Student: The target is a Sigma-70 family RNA polymerase sigma factor from Clostridia: MEDHKIIKLLWQRADSAIDALAKTFGKRLMSIAMNILGVRQDAEESVNDTYLAVWNTVPPKKPEPLAGYVYATGRNISLDRLKYNTAEKRDSRYDVSIDELAYCIPAPALEETVDARELGLAINRFLGTLNADNRALFLRRYWFGDPVQSIARDLGLRENAASVRLGRLRTQLREYLIKEGYVDE

The starting minibinder is: ERERERERERLREQAEEAIEQLKKRKGEKNPGIRKVARSLLKALESDSIAAFLIVRFLIRTLAAILS

Predicted structure:
């Protein structure tokens, strides 16, 4: 369904607007939520929350393009949910499932990205060899982009101590990738 | 979408810097990593948010181990 028709349904407060959003954007919204949250039930709830947020803000907003607004809203809701889950269940963020990470790798690999997929799988195997603390440290830094200062504070480490551990993990990963044939010495 | 495009450009630069570091390391045996970096640059153009986040992670990781 075209964006202007969906916006019209939203402004008319037509009940079918939610079904139109789900039909048009649901698959990609679910992919976004799964990549951030990693758990299907949480992702389904995030997607449903996205539909309600769009319903409650259009009107009076007139987003152009609607797809950009919907996907940005969905991403923000999933990120907010991730923060909430981390605050109440600290282990869930640090326990990003290796299987769920592998599921997200390689969404584009069905085409010309075989080499990127193979690297992602190798890195995922490496992460599986780490204890939970080191895995969480690495993922916080490189998947979530958290500053080293924030990571250190949350783990009760001095910033230098967190930096040293990250450096060791980078060295271990490099050595692993050399062993696997991805990187030369 | 404009925000994501700016982030794509920053990531593209980061991936290209990683390739340049490979050239400087004299390990001309890194053709596999160069192919991977090109694959990542191509994957970065996907409209998929999941692909973007995964590729972002891979580019960040690659740049970190090569620096």
């Amino acid at each position: 369904m075209e964006d202007h028709k969906i916006i019209k349904l939203l402004w008319q407060r037509a009940d079918s607007a939610i079904d139109a959003l789900a039909k048009t954007f649901g698959k990609r919204l679910m992919s976004i939520a799964m990549n951030i949250l990693g758990v299907r039930q949480d992702a389904e709830e995030s997607v449903n929350d996205t539909y309600l947020a769009v319903w409650n803000t259009v009107p009076p907003k007139k987003p152009e393009p609607l797809a950009g607004y919907v996907y940005a809203t969905g991403r923000n809701i999933s990120l907010d949910r991730l923060k909430y889950n981390t605050a109440e269940k600290r282990d869930s963020r640090y326990d990003v499932s290796i299987d769920e990470l592998a599921y997200c790798i390689p969404a584009p690999a069905l085409e010309e990205t075989v080499d990127a997929r193979e690297l992602g799988l190798a890195i995922n195997r490496f992460l599986g060899t780490l204890n939970a603390d080191n895995r969480a440290l690495f993922l916080r830094r490189y998947w979530f982009g958290d500053p080293v200062q924030s990571i250190a504070r949350d783990l009760g480490l001095r910033e230098n101590a967190a930096s040293v551990r990250l450096g060791r993990l980078r060295t271990q990963l490099r050595e692993y990738l050399i062993k696997e044939g991805y990187v030369d010495e | 979408e404009r925000e994501r495009e700016r982030e794509r450009e920053r990531l593209r630069e980061q991936a290209e810097e990683a390739i340049e570091q490979l050239k400087k390391r004299k390990g001309e045996k890194n053709p596999g990593i160069r192919k991977v970096a090109r694959s990542l640059l191509k994957a970065l153009e996907s409209d998929s948010i999941a692909a973007f986040l995964i590729v972002r992670f891979l580019i960040r990781t690659l740049a970190a181990i090569l620096s």

Tutor: All structures and binding effects here are computed predictions, not measurements.

Student: The first round changes the binder by p.Lys35Arg/p.Val36Ile/p.Ala50Glu. What happens?

Tutor: In helix 2, Lys35 rests against target Asp115, and Val36 against Asp115 and Leu119. Ala50, in helix 3, has no consistent partner. Predicted binding is stronger, making this the current lead. The binder repositions: Arg35 forms a salt bridge with Asp115, Ile36 brushes Asp115, Leu119 and Tyr182, and Glu50 grazes target Cys104. The charge pairing may help, but no substitution can be credited alone.

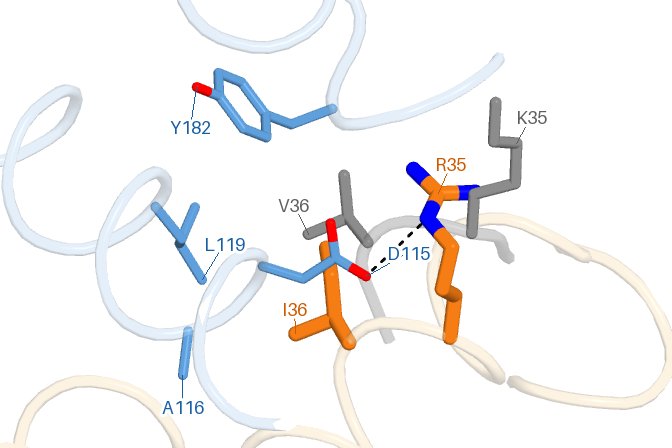
Binder p.Val36Ile and p.Lys35Arg near target Asp115, Leu119 and Tyr182, with old side chains gray, new ones orange and target residues blue. Dashes in these pictures mark polar contacts in a single prediction; a bond that most other predictions lack is treated as absent in the text.

Student: What about p.Glu50Leu?

Tutor: Glu50 only grazes target Cys104. The variant is expected to be a much weaker binder. Leucine sits against Cys104, but the binder moves and its Phe57 loses target Leu139. A closer local contact may cost a better fit elsewhere.

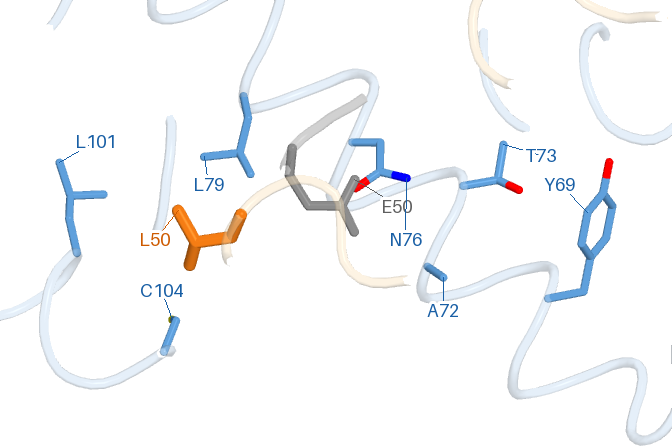
Binder p.Glu50Leu with target Leu101 and Cys104.

Student: And p.Lys42Ser, in helix 2?

Tutor: Lys42 lies against target Glu112 and Thr113. The substitution is predicted to be very damaging, with no reliable binding arrangement. Serine probably lacks the reach, and loses a positive charge near an acidic loop.

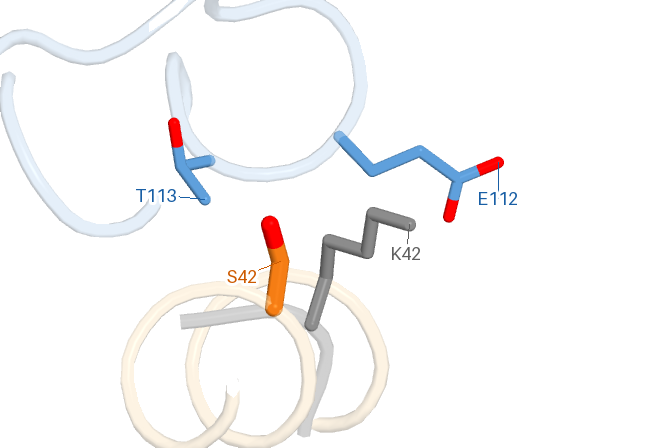
Binder p.Lys42Ser, overlaid on the earlier pose, with target Glu112 and Thr113.

Student: How does p.Ser39Asn fare?

Tutor: Ser39 hydrogen-bonds to the target backbone at Glu112, Thr113, Asp115 and Ala116. Asparagine scores far below the current lead, and the binder's placement becomes uncertain. The larger amide may not fit where a small hydroxyl nestles against the loop.

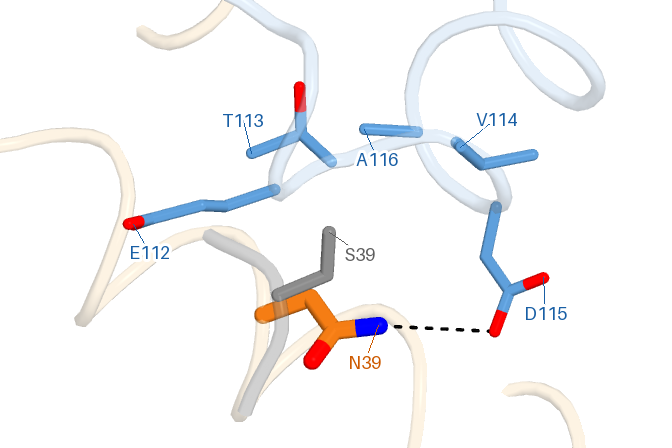
Binder p.Ser39Asn beside target residues Glu112 through Ala116.

Student: What does p.Arg35Trp do?

Tutor: Arg35 leans on target Asp115 and pairs with its charge. Predicted binding is far weaker, without a dependable pose. A rigid, bulky ring probably suits this polar loop poorly.

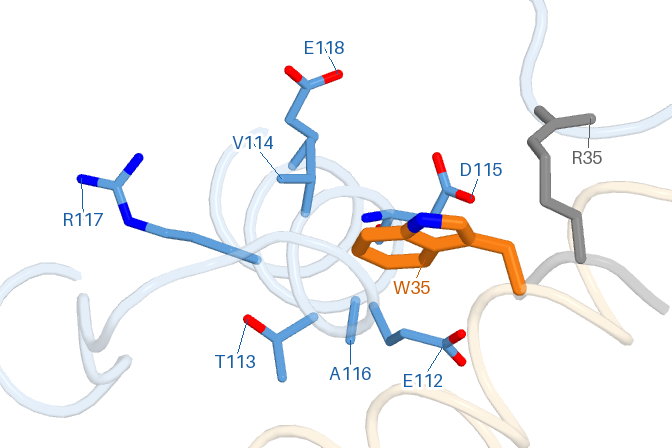
Binder p.Arg35Trp, overlaid on the earlier pose, with target residues Glu112 through Glu118.

Student: And p.Arg35Gly?

Tutor: The same salt bridge to target Asp115 is at stake. Glycine is predicted to be severely damaging, leaving no convincing complex. It offers no side chain to the loop and may also loosen helix 2.

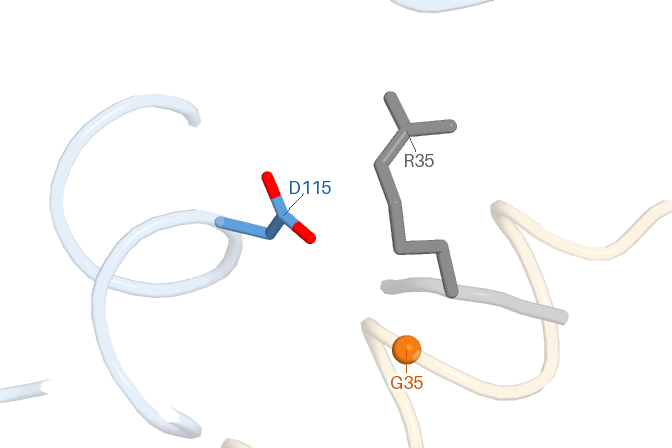
Binder p.Arg35Gly, overlaid on the earlier pose, with target Asp115.

Student: What about p.Leu53Ala/p.Arg60Glu/p.Ala64Met, all in helix 3?

Tutor: Leu53 contacts target Trp143, Arg60 and Ala64 contact Tyr142, and Arg60 hydrogen-bonds to the backbone of both aromatics. The variant scores far below the current lead and cannot be placed reliably. Lost nonpolar surface, reversed charge or crowding could each be responsible.

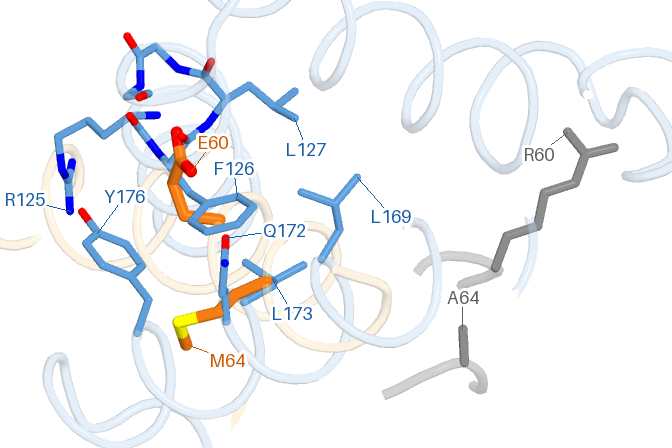
Binder p.Arg60Glu and p.Ala64Met, overlaid on the earlier pose, with target residues including Phe126, Leu169 and Leu173.

Student: How about p.Thr61Ser?

Tutor: Thr61, in helix 3, meets target Ile123 and Phe138. Predicted binding is much weaker, and no clear pose emerges. Serine keeps the hydroxyl but drops the methyl, suggesting that this patch needs nonpolar bulk.

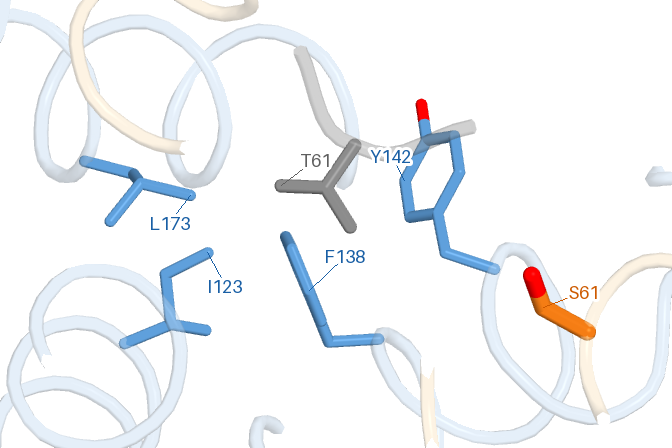
Binder p.Thr61Ser, overlaid on the earlier pose, with target Ile123, Phe138, Tyr142 and Leu173.

Student: What if p.Glu50Ala restores the starting residue?

Tutor: That removes a light touch on target Cys104. The reversion is predicted to be very damaging, with docking uncertain. Glutamate evidently matters in this background, since leucine also fares badly, though its slight contact does not explain why.

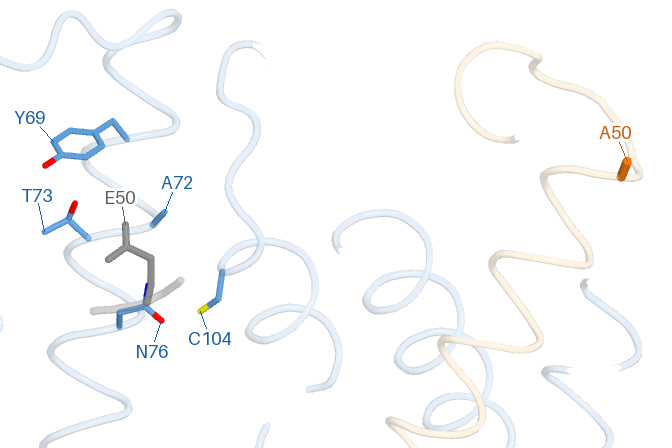
Binder p.Glu50Ala, overlaid on the earlier pose, with target residues including Asn76 and Cys104.

Student: And p.Glu1Ile?

Tutor: Glu1, at the binder's tip, has no lasting partner on the target. The substitution is predicted to be tolerated, scoring about level, and the current lead stays. Isoleucine finds no regular partner either, which probably explains the indifference.

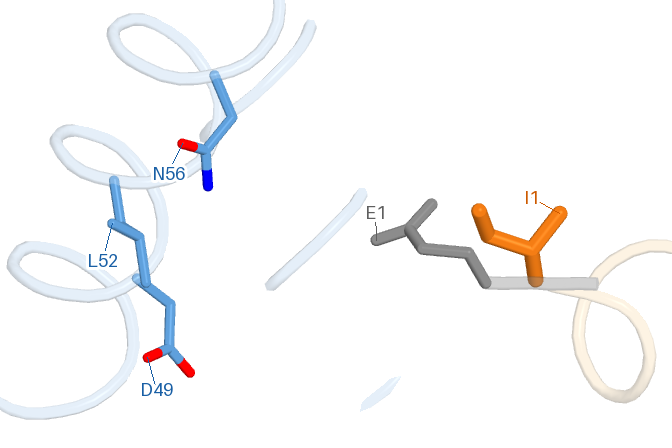
Binder p.Glu1Ile with target Asp49, Leu52 and Asn56.

Student: What happens with p.Phe57Leu?

Tutor: Phe57, in helix 3, nestles among target Ile123, Phe138, Leu139, Tyr142 and Trp143. Leucine is expected to give a far weaker binder, with no trustworthy pose. Although hydrophobic, it probably cannot fill this aromatic pocket as a broad ring does.

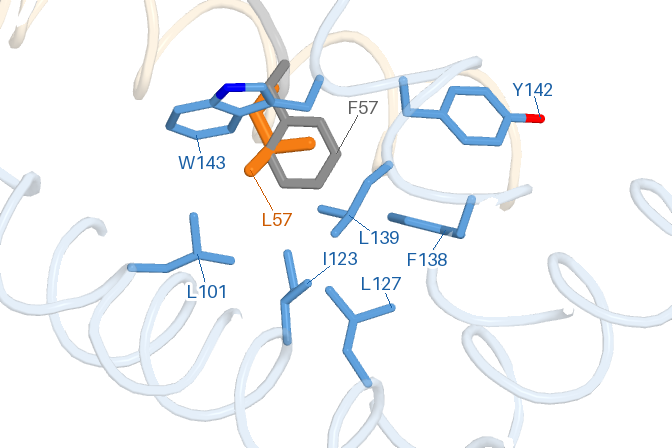
Binder p.Phe57Leu with target Ile123, Phe138, Leu139, Tyr142 and Trp143.

Student: And p.Thr61Val?

Tutor: Threonine sets both a methyl and a hydroxyl near target Ile123 and Phe138. Valine is predicted to be advantageous and joins the current lead. The binder adjusts, and Val61 keeps both contacts while adding Tyr142. Serine, threonine and valine together suggest that more nonpolar surface fits this site better.

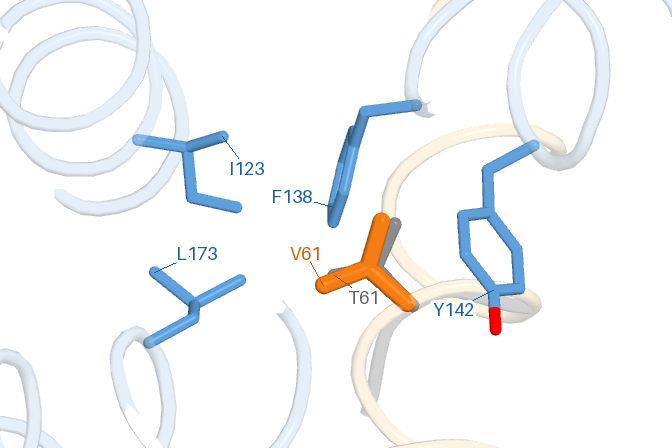
Binder p.Thr61Val with target Ile123, Phe138, Tyr142 and Leu173.

Student: What about p.Arg35Gln?

Tutor: Arg35 still forms its salt bridge with target Asp115. Predicted binding is stronger with glutamine, which is carried forward. Gln35 lies against target Glu112 and Val114 and hydrogen-bonds to the backbone of Thr113 and Val114, though binder Ile65 loses target Leu173. Those backbone bonds seem to outweigh the charge pair.

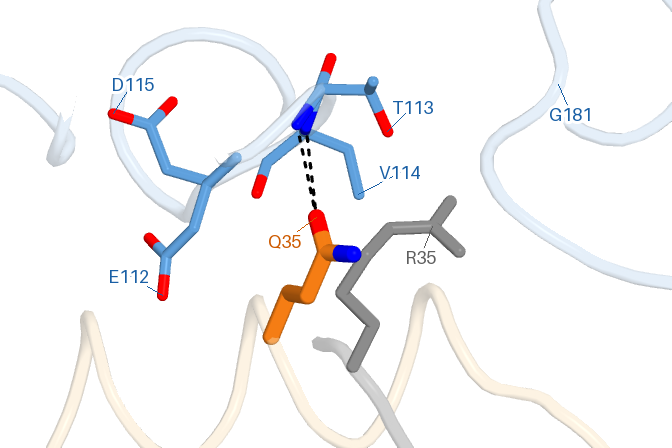
Binder p.Arg35Gln beside target residues Glu112 through Asp115.

Student: How does p.Gln35Lys compare?

Tutor: Gln35 holds the target loop from Glu112 to Val114. Lysine scores below the current lead. It restores a salt bridge to Asp115, but the binder shifts and its Ile36 loses target Val114, Asp115 and Ala116. Despite some new contacts elsewhere, charge pairing again seems less useful than gripping the backbone.

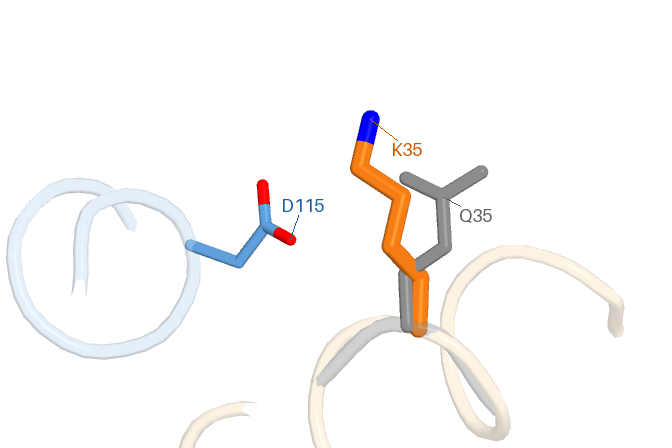
Binder p.Gln35Lys with target Asp115, the old binder overlaid on the new pose.

Student: And p.Phe57Tyr?

Tutor: Phe57 occupies its pocket, now also reaching target Ile98. Tyrosine is predicted to be highly damaging, and no credible pose remains. Its hydroxyl probably crowds the pocket or is buried without a partner.

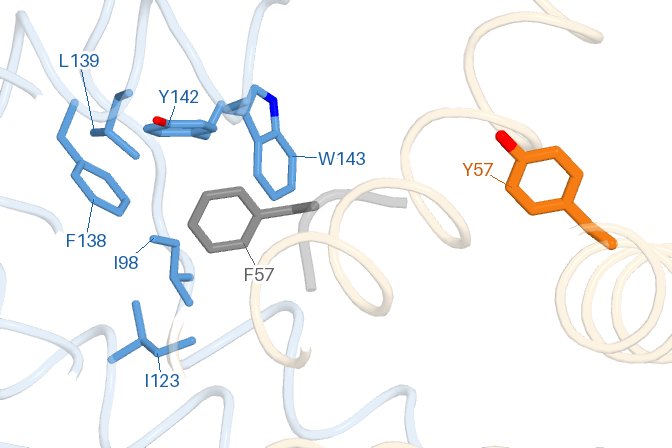
Binder p.Phe57Tyr, overlaid on the earlier pose, with target Ile98, Ile123, Phe138, Leu139, Tyr142 and Trp143.

Student: What does p.Pro31Lys do?

Tutor: Pro31, early in helix 2, skims target Asp184. The variant is expected to be a weaker binder. Lys31 finds no stable partner, and the binder moves: its Glu28 and Lys29 gain backbone bonds to Asp184, while Gln35 loses its bond to target Val114. Proline may help position the helix.

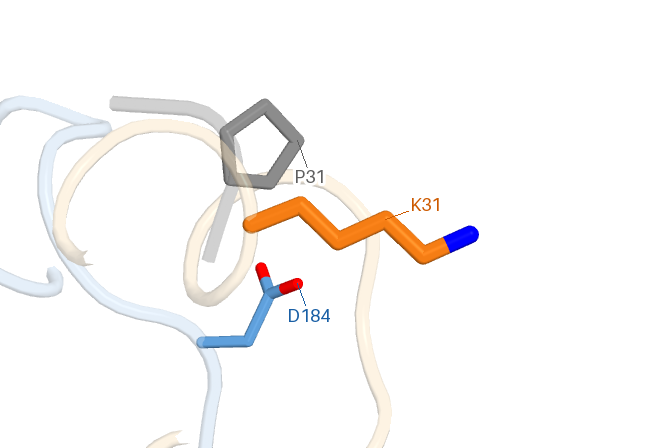
Binder p.Pro31Lys with target Asp184.

Student: How about p.Gln35Tyr?

Tutor: Glutamine bonds to the target backbone at Thr113 and Val114. With tyrosine, predicted binding is far weaker. The ring merely brushes Asp115, while binder Glu50 and Ile54 lose target Cys104 and Leu101, respectively. As with tryptophan, an aromatic seems unable to replace a flexible polar side chain.

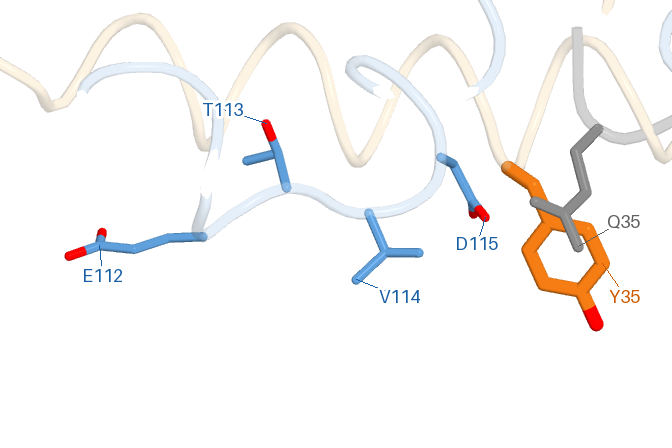
Binder p.Gln35Tyr beside target residues Glu112 through Asp115.

Student: And p.Arg25Tyr?

Tutor: Arg25, in helix 1, makes no persistent target contact. The variant scores below the current lead. Tyrosine makes none either, so the contacts leave this unexplained.

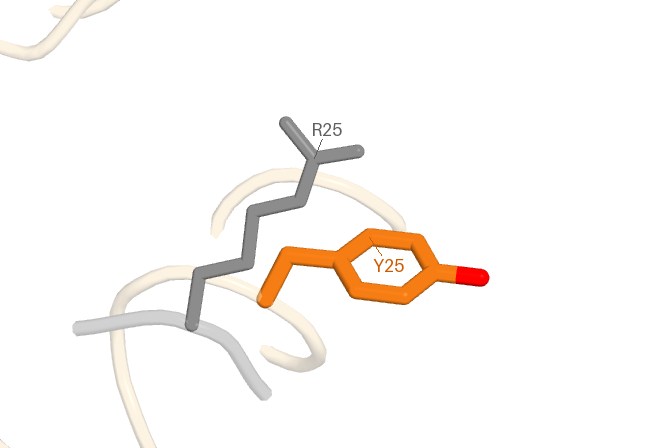
Binder p.Arg25Tyr, with no target residue close enough to draw.

Student: Which design comes out best overall?

Tutor: The one carrying p.Lys35Gln/p.Val36Ile/p.Ala50Glu/p.Thr61Val. Its predicted binding is far stronger than the starting design's, and its interface is modeled with confidence.

Its sequence is: ERERERERERLREQAEEAIEQLKKRKGEKNPGIRQIARSLLKALESDSIEAFLIVRFLIRVLAAILS

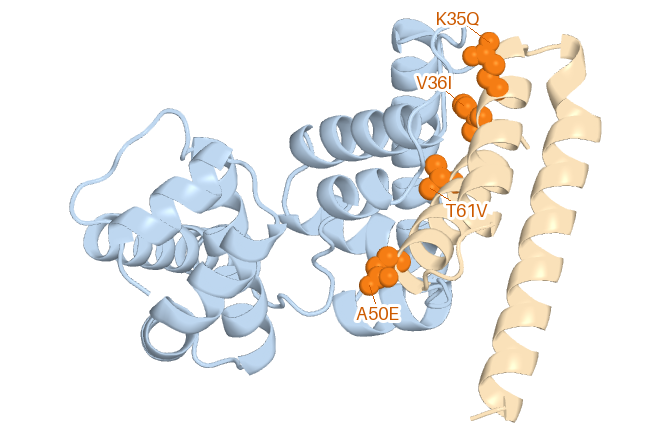
The whole final complex, target pale blue and binder pale orange, with side chains that differ from the start as orange spheres.

Student: So what does this target want from a binder?

Tutor: In helix 3, the predictions favor phenylalanine at 57, in the pocket lined by target Phe138, Tyr142 and Trp143, and nonpolar valine at 61. They favor keeping glutamate at 50, near target Cys104. Leu53, Arg60 and Ala64 flank the target aromatics, though they are only tested together.

In helix 2, they favor polar side chains along the target's Glu112 to Ala116 stretch: backbone-bonding glutamine at 35, small serine at 39 and long lysine at 42, with Ile36 adding nonpolar contact.

They disfavor aromatics or glycine at 35, asparagine at 39, serine at 42 or 61, leucine or alanine at 50, and leucine or tyrosine at 57. Binder Pro31 and Arg25 also appear worth keeping, despite little or no direct contact.